The target is a protein-serine/threonine phosphatase from an unclassified Phytomonas, possibly a single domain of it.

Target sequence: MRNLLDAELDATNTAHRMRPHPPVTSVLDNQLFIGGLPDNEALQILRKEGVKHIINCCAQEYLTDPLIAEEFHAHNLECYDTADYFILHHDYEPFAKLLMNILQKQEKVFVHCIGGINRSVTLCCTFLMEMLQISPVAAVKKLRKNGRMYILDNVSFRHQLVDFYFQVVLPRINEEEVLHRA

Starting nanobody, numbered sequentially along the chain like the target: QVQLQESGGGLVQAGGSLRLSCAASGRTRRLIFVGWFRKAPGKEREFVAAINLPLDIIYYADSVKGRFAFSRDNAKNTVYLQMNSLKPEDTAVYYCVAAKAFTPNLPLPEKYDYWGQGTQVTVSS

The predicted pose of the binder on its target:
Amino acid sequence: MRNLLDAELDATNTAHRMRPHPPVTSVLDNQLFIGGLPDNEALQILRKEGVKHIINCCAQEYLTDPLIAEEFHAHNLECYDTADYFILHHDYEPFAKLLMNILQKQEKVFVHCIGGINRSVTLCCTFLMEMLQISPVAAVKKLRKNGRMYILDNVSFRHQLVDFYFQVVLPRINEEEVLHRA
Amino acid sequence: QVQLQESGGGLVQAGGSLRLSCAASGRTRRLIFVGWFRKAPGKEREFVAAINLPLDIIYYADSVKGRFAFSRDNAKNTVYLQMNSLKPEDTAVYYCVAAKAFTPNLPLPEKYDYWGQGTQVTVSS
């Protein structure tokens, strides 16, 4: 799984290294948006789509602008983008609970870090893997289908996604395989 | 693949309490949601409560918040609905429901793959 995910990401990342991302990337039928620090173009898209919440995954580096925090319901996470940070251990559970509470109200949310490459992508891909019961490669493909091509250049975060899949997601899927002989 | 069996319904006076049980069997590990809907005569099926199993978060319809309490016993593969301060408008057939697929739109009955046969709750005034 790690080699397959690395091969998928390394080939596409090489081809798209210098290409700009779209201002936001939409998933979950336009309910969840992913990106980097929002510029004016991103904010205009968020307003047009009726996004009500912002989850800032880099709050210790860049606090949400007070005017943006007055316009949107701002939620702050202090996530680090380094090789030795265990983002899923530290941040995923509170992130996932917050995200699910927003989504069940039929409200839309923007999840961002600095570049929209590692922290926000890792947390959102983990949520997609757990809720949709899909592989890390399948979660990455959902983001790429909507234009976010250069992602997950933090190899430690890739490995954390794979570990979460085998420890949490795959055992739920394997119940069906174990019972297929019955 | 999943069977749901409700119990605990009955007749009760307004202000009274009942506890519904739903025992799940079969291929239950892949379930994302387990919960309760109700159907009153002349009304559409109404969401009551559900749990997101991976996140262990319980959601209630506004009409039952503070009066109903959802719980589960994972060892028995059973969920419960404690219904307190019952009103005549709570009269309905209550269905245990389960879903394999994620949906943020919990009140949509078509998002639930498995339905029990239902148990009647009647609240007299």
């Amino acid at each position: 799984m790690r080699n397959l995910l690395d091969a998928e990401l390394d080939a596409t990342n090489t081809a798209h290294r210098m290409r700009p991302h779209p201002p936001v990337t939409s998933v979950l039928d336009n309910q969840l948006f992913i990106g980097g620090l929002p510029d004016n173009e991103a904010l205009q898209i968020l307003r047009k789509e009726g996004v009500k919440h912002i989850i800032n995954c880099c709050a210790q580096e860049y606090l949400t602008d007070p005017l943006i925090a007055e316009e949107f319901h701002a939620h702050n996470l202090e996530c680090y983008d380094t090789a030795d940070y265990f983002i899923l251990h530290h941040d995923y559970e509170p992130f996932a609970k917050l995200l699910m509470n927003i989504l069940q109200k039929q409200e839309k949310v923007f999840v961002h870090c600095i570049g929209g490459i590692n922290r926000s992508v890792t947390l959102c891909c983990t949520f997609l893997m757990e809720m949709l019961q899909i592989s890390p490669v399948a979660a990455v493909k959902k983001l790429r289908k909507n234009g976010r091509m250069y992602i997950l250049d933090n190899v430690s975060f890739r490995h954390q996604l794979v570990d979460f899949y085998f420890q949490v997601v795959l055992p739920r899927i394997n119940e069906e395989e174990v019972l297929h002989r019955a | 693949q999943v069977q749901l069996q409700e119990s605990g319904g009955g007749l009760v006076q307004a202000g009274g309490s009942l506890r519904l049980s739903c025992a799940a069997s079969g291929r239950t590990r892949r379930l994302i949601f387990v919960g309760w809907f109700r159907k009153a005569p002349g009304k559409e099926r109404e969401f009551v409560a559900a749990i997101n199993l991976p996140l262990d978060i319980i959601y209630y319809a506004d009409s039952v918040k503070g009066r109903f309490a959802f719980s589960r016993d994972n060892a028995k593969n059973t969920v419960y609905l404690q219904m307190n301060s019952l009103k005549p408008e709570d009269t309905a057939v209550y269905y245990c429901v389960a879903a394999k697929a994620f949906t943020p739109n919990l009140p949509l009955p078509e998002k639930y793959d498995y339905w029990g046969q239902g148990t009647q709750v009647t609240v007299s005034s």

Every structure and binding effect described here is a computational prediction, not a measurement.

## Positions 32 and 59

What happens with threonine in place of the binder's Ile32 and arginine in place of its Tyr59?

The design scores far below its parent, the starting nanobody, and has no reliable pose. In the parent, Ile32 in CDR1 rests on target Gln133, while Tyr59 in CDR2 lies against target Met100 and Gln104 and hydrogen-bonds to Asn101. Either replacement could be responsible.

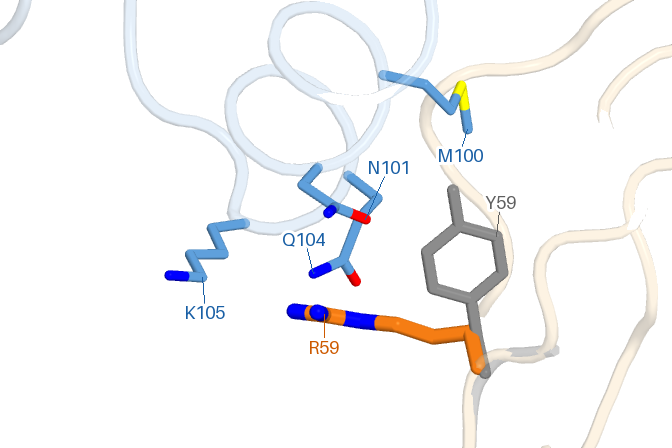
Arginine in place of Tyr59, overlaid on the parent's pose near target Met100, Asn101 and Gln104, with the old side chain gray, the new one orange and target residues blue. In every panel, a dashed line is a polar contact in that particular model; some don't hold up in repeat predictions, and the text doesn't count them.

## Positions 28 and 100

How does the binder fare with asparagine in place of Thr28 and arginine in place of Lys100?

It underperforms badly in silico, and its placement becomes uncertain. Thr28 in CDR1 hydrogen-bonds to target Glu175 through backbone, and Lys100 in CDR3 only grazes target Gln133. These contacts do not explain so large a drop.

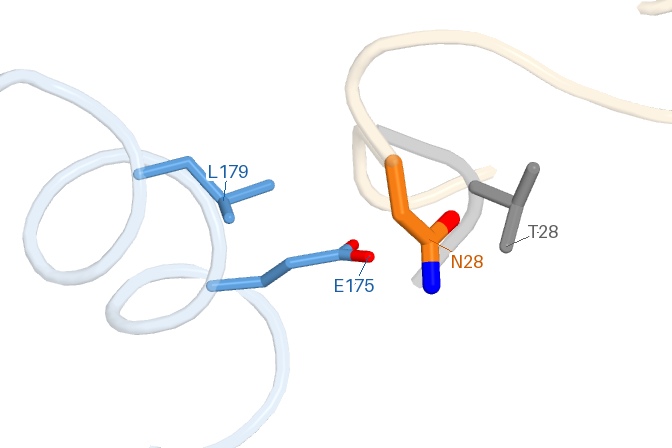
Asparagine in place of Thr28, overlaid on the parent's pose near target Glu175 and Leu179.

## Positions 30 and 55

What about aspartate in place of Arg30 and tyrosine in place of Leu55?

This design scores far below the parent, with no dependable complex. Binder Arg30 hydrogen-bonds to target Gln133 and leans on Ile173, while binder Leu55 nestles against target Ala96, Met100 and Met131. Reversing the charge or crowding that nonpolar patch might be the cause.

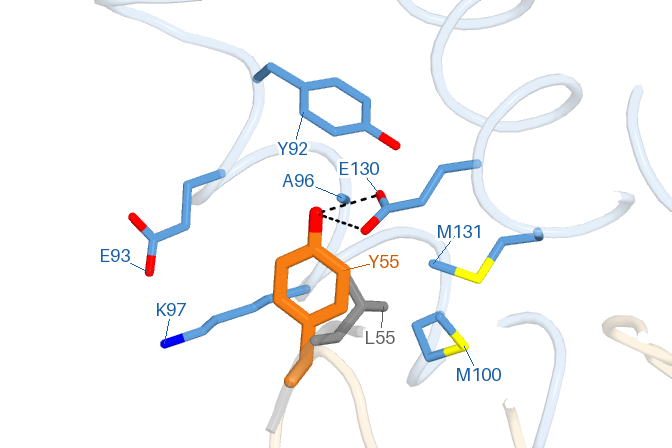
Tyrosine in place of Leu55, with target Ala96, Met100 and Met131.

## Positions 33 and 55

What follows from tryptophan in place of Phe33 and asparagine in place of Leu55?

The pair underperforms heavily in silico, leaving the pose unresolved. Both original binder residues touch target Met100. Tryptophan adds bulk there and asparagine brings a polar amide to a greasy surface, but their effects cannot be separated.

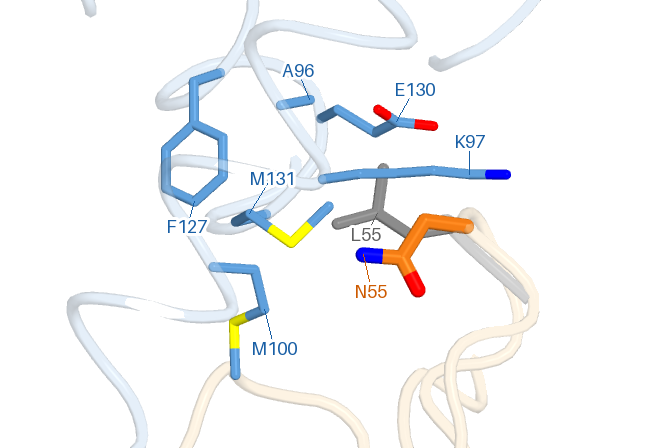
Asparagine in place of Leu55, overlaid on the parent's pose near target Ala96, Met100 and Met131.

## Positions 57 and 104

How do asparagine in place of Ile57 and asparagine in place of Pro104 compare with the parent?

They score far below it, without a trustworthy pose. Binder Ile57 lies against target Lys97. Binder Pro104, in CDR3, touches target Leu103 and has a backbone hydrogen bond with Gln106. Both replacements trade a nonpolar surface for an amide, which may fit these contacts poorly.

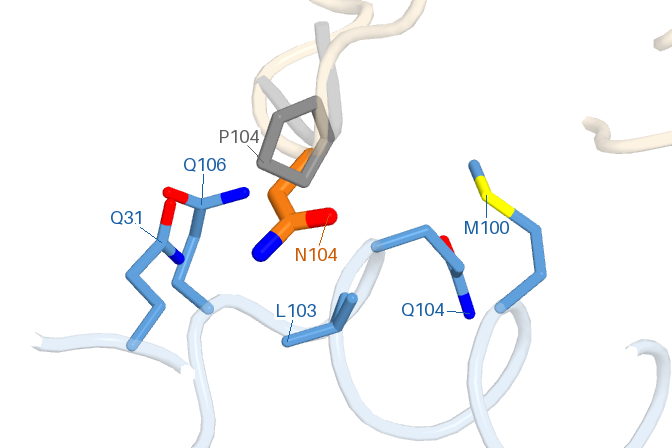
Asparagine in place of Pro104, overlaid on the parent's pose near target Gln31, Leu103 and Gln106.

## Positions 57 and 102

What do leucine in place of Ile57 and histidine in place of Phe102 do?

The design underperforms by a wide margin in silico and cannot be placed with confidence. Leucine reshapes the contact with target Lys97. Binder Phe102 sits among target Met100, Phe127, Met131 and Leu132, so the more polar histidine is the likelier culprit, though it is not tested alone.

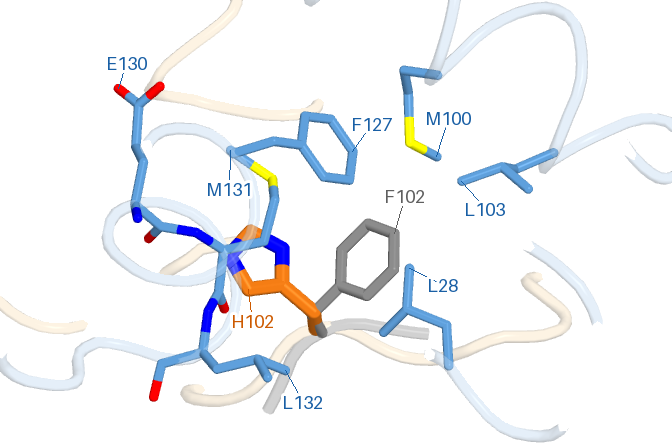
Histidine in place of Phe102, overlaid on the parent's pose near target Met100, Phe127, Met131 and Leu132.

## Positions 105 and 106

Where do histidine in place of Asn105 and arginine in place of Leu106 leave the binder?

It scores far below the parent, and no convincing pose emerges. In CDR3, Asn105 rests on target Gln106 and Leu106 just brushes target Gln104. Such light contacts offer no clear explanation.

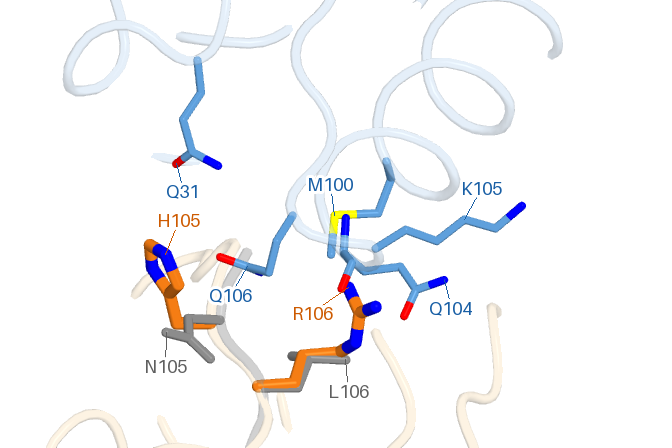
Histidine in place of Asn105 and arginine in place of Leu106, overlaid on the parent's pose near target Gln104, Lys105 and Gln106.

## Positions 102 and 106

And with arginine in place of Phe102 and histidine in place of Leu106?

The design underperforms severely in silico, with its pose in doubt. Binder Leu106 has little contact to lose, whereas arginine would carry a charge into the hydrophobic cluster around binder Phe102. That is probably costly, although the paired replacement prevents firm attribution.

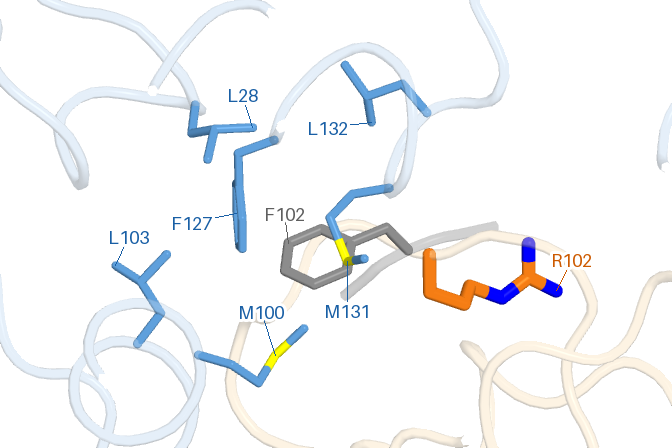
Arginine in place of Phe102, with target Met100, Phe127, Met131 and Leu132.

## Position 54

What is the effect of isoleucine in place of Pro54?

This replacement alone scores far below the parent and leaves no reliable pose. Pro54 in CDR2 fits against target Glu130, Met131 and Arg172. Isoleucine is also nonpolar, which suggests that proline's compact ring or its restraint on the loop is what counts.

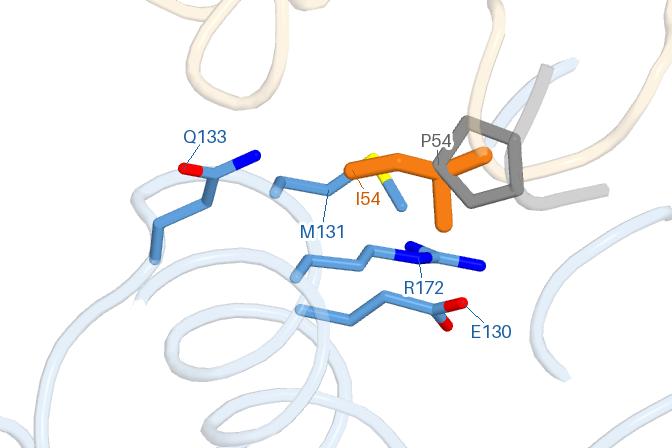
Isoleucine in place of Pro54, with target Glu130, Met131 and Arg172.

## Position 57

What comes of valine in place of Ile57?

The design scores above the parent and becomes the new parent. Valine rests on target Lys97 just as isoleucine does. Being one carbon smaller while still beta-branched, it may fit more comfortably, but the unchanged contact does not explain the gain.

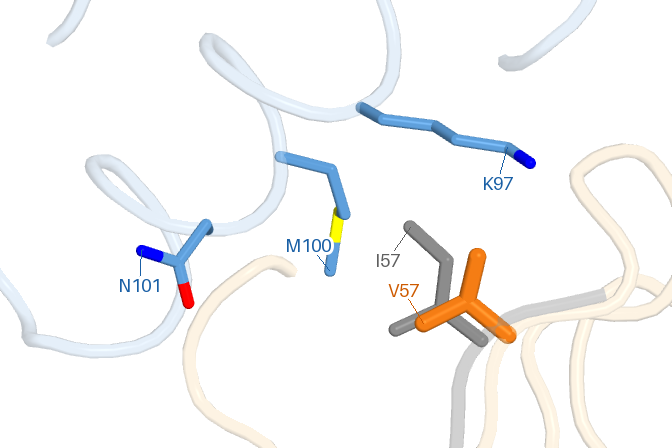
Valine in place of Ile57, with target Lys97, Met100 and Asn101.

## Positions 55 and 104

How does the design do with alanine in place of Leu55 and arginine in place of Pro104?

It underperforms sharply in silico against the Val57 parent and has no settled pose. Alanine would cover less of target Ala96, Met100 and Met131, while arginine puts a long, charged chain beside target Leu103. Either could disrupt the fit.

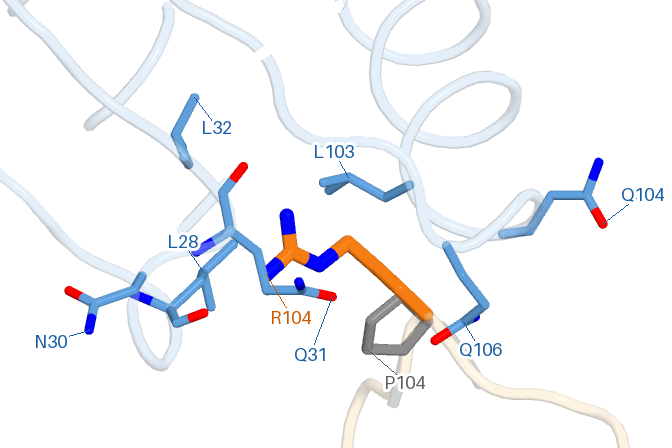
Arginine in place of Pro104, overlaid on the parent's pose near target Gln31, Leu103 and Gln106.

## Position 55

What does glycine in place of Leu55 do on its own?

It scores far below the parent, and the complex is no longer confidently modelled. Glycine removes the side chain that meets target Ala96, Met100 and Met131, and may also loosen CDR2. Together with the tyrosine, asparagine and alanine designs, this suggests that the patch needs leucine's size and nonpolar character.

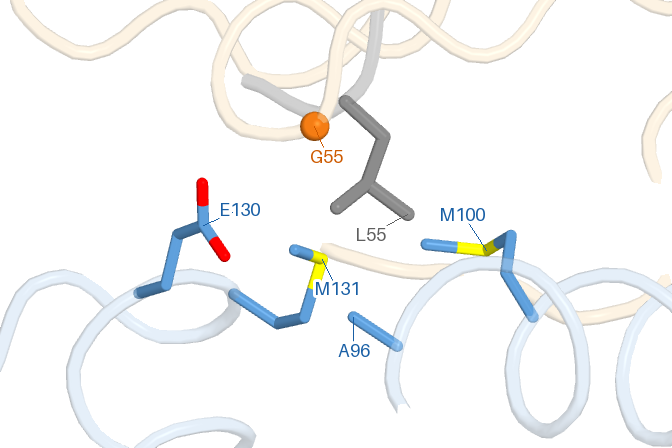
Glycine in place of Leu55, with target Ala96, Met100 and Met131.

## Positions 32 and 107

What results from leucine in place of Ile32 and serine in place of Pro107?

The design outperforms the parent in silico, and both replacements carry forward. Binder Leu32 trades firm contact with target Gln133 for glancing contacts with Glu130, Met131, Gln133 and Arg172. Neighboring binder Leu31 gains a backbone hydrogen bond with target Arg172. Position 107 in CDR3 has no lasting target contact before or after, so any effect there is presumably indirect. Neither replacement can take sole credit.

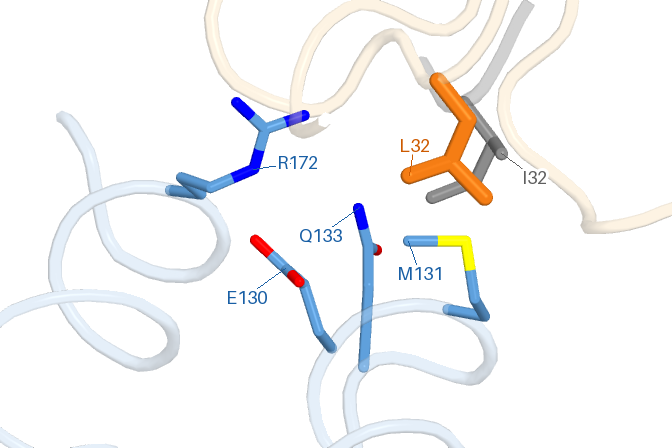
Leucine in place of Ile32, with target Glu130, Met131, Gln133 and Arg172.

## Positions 32 and 104

What happens with isoleucine back in place of Leu32, plus serine in place of Pro104?

This combination scores above the parent and takes over from it. Binder Ile32 settles on target Gln133 again, and binder Arg27 gains contact with target Glu176. Like proline in the parent, Ser104 touches target Leu103 and has the backbone hydrogen bond with Gln106, but it now hydrogen-bonds to Gln31 where proline only rests against it. A small hydroxyl may suit this spot better than asparagine or arginine, though none is tested alone.

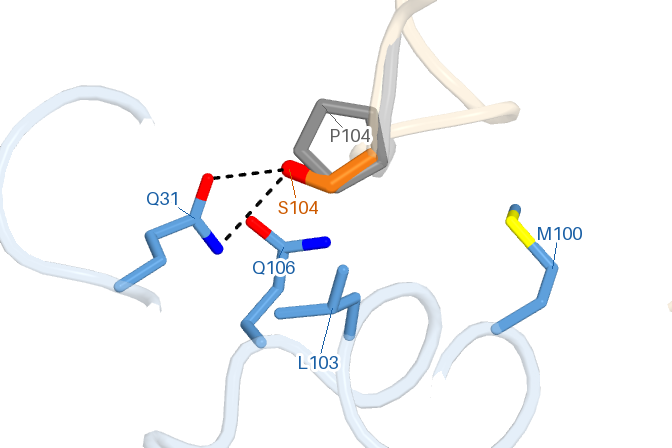
Serine in place of Pro104, with target Gln31, Leu103 and Gln106.

## Position 52

How does glutamine in place of Asn52 fare?

It underperforms greatly in silico and yields no credible pose. Asn52 in CDR2 only skims target Met100 and Met131. Glutamine keeps the amide but adds a carbon, so the space may be tight, or asparagine may help shape the loop.

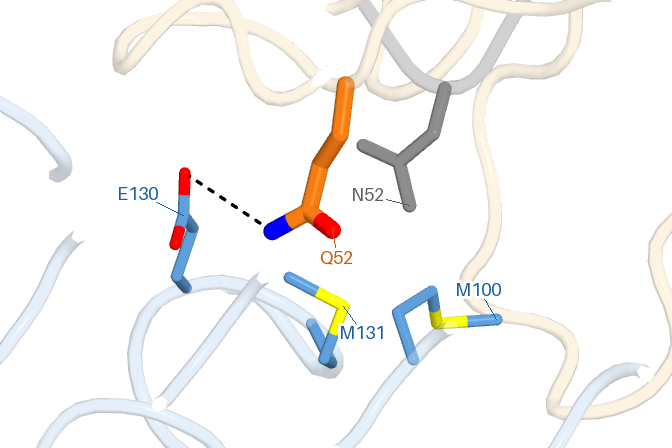
Glutamine in place of Asn52, with target Met100, Glu130 and Met131.

## Positions 33 and 99

What about aspartate in place of Phe33 and arginine in place of Ala99?

The design scores above the parent, and both replacements stay. Binder position 33 loses its contact with target Met100, and neither new residue steadily touches the target. Binder Asn52 and Val57 now rest on Met100, and Leu55 reaches target Lys97. Meanwhile, binder Tyr59 leaves Met100, and Phe102 leaves target Phe127 and Leu132. The opposite charges might pair within the nanobody and reposition its loops, but that is conjecture.

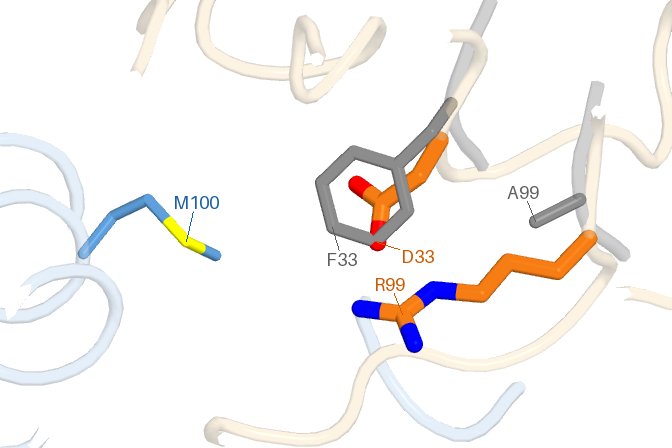
Aspartate in place of Phe33 and arginine in place of Ala99, with target Met100.

## The resulting design

This last design is the best overall, scoring far above the start with a confidently predicted interface. It carries Asp33, Val57, Arg99, Ser104 and Ser107.

Final sequence: QVQLQESGGGLVQAGGSLRLSCAASGRTRRLIDVGWFRKAPGKEREFVAAINLPLDVIYYADSVKGRFAFSRDNAKNTVYLQMNSLKPEDTAVYYCVARKAFTSNLSLPEKYDYWGQGTQVTVSS

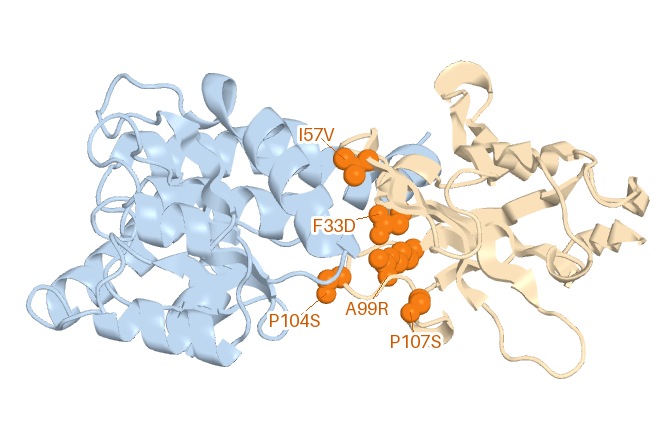
The whole final complex, with the target pale blue, the binder pale orange and side chains that differ from the start as orange spheres.

## What this target wants

The predictions favor nonpolar side chains on the helical surface around target Met100 and Met131. Binder Leu55 covers both, Pro54 meets Met131, and Val57 spans Lys97, Met100 and Asn101. Binder Phe102 appears to suit the same patch, touching Met100, Leu103 and Met131 and sharing a backbone hydrogen bond with Met131.

At the edges, they favor keeping the backbone hydrogen bonds from binder Thr28 and Arg29 to target Glu175, and from binder Arg30 and Lys100 to target Gln133, where Ile32 also rests. Binder Tyr59 lies against target Gln104 and Lys105, and binder Asn105 hydrogen-bonds to target Gln106. A small serine fits at binder position 104 beside target Gln31 and Leu103, although its hydrogen bond to Gln31 is absent from the final model.

The clearest things to avoid, each tested alone in the binder, are isoleucine at 54, glycine at 55 and glutamine at 52. Polar or charged residues at 102, other replacements at 55 and longer polar side chains at 104 also look unfavorable, but only on the evidence of paired replacements.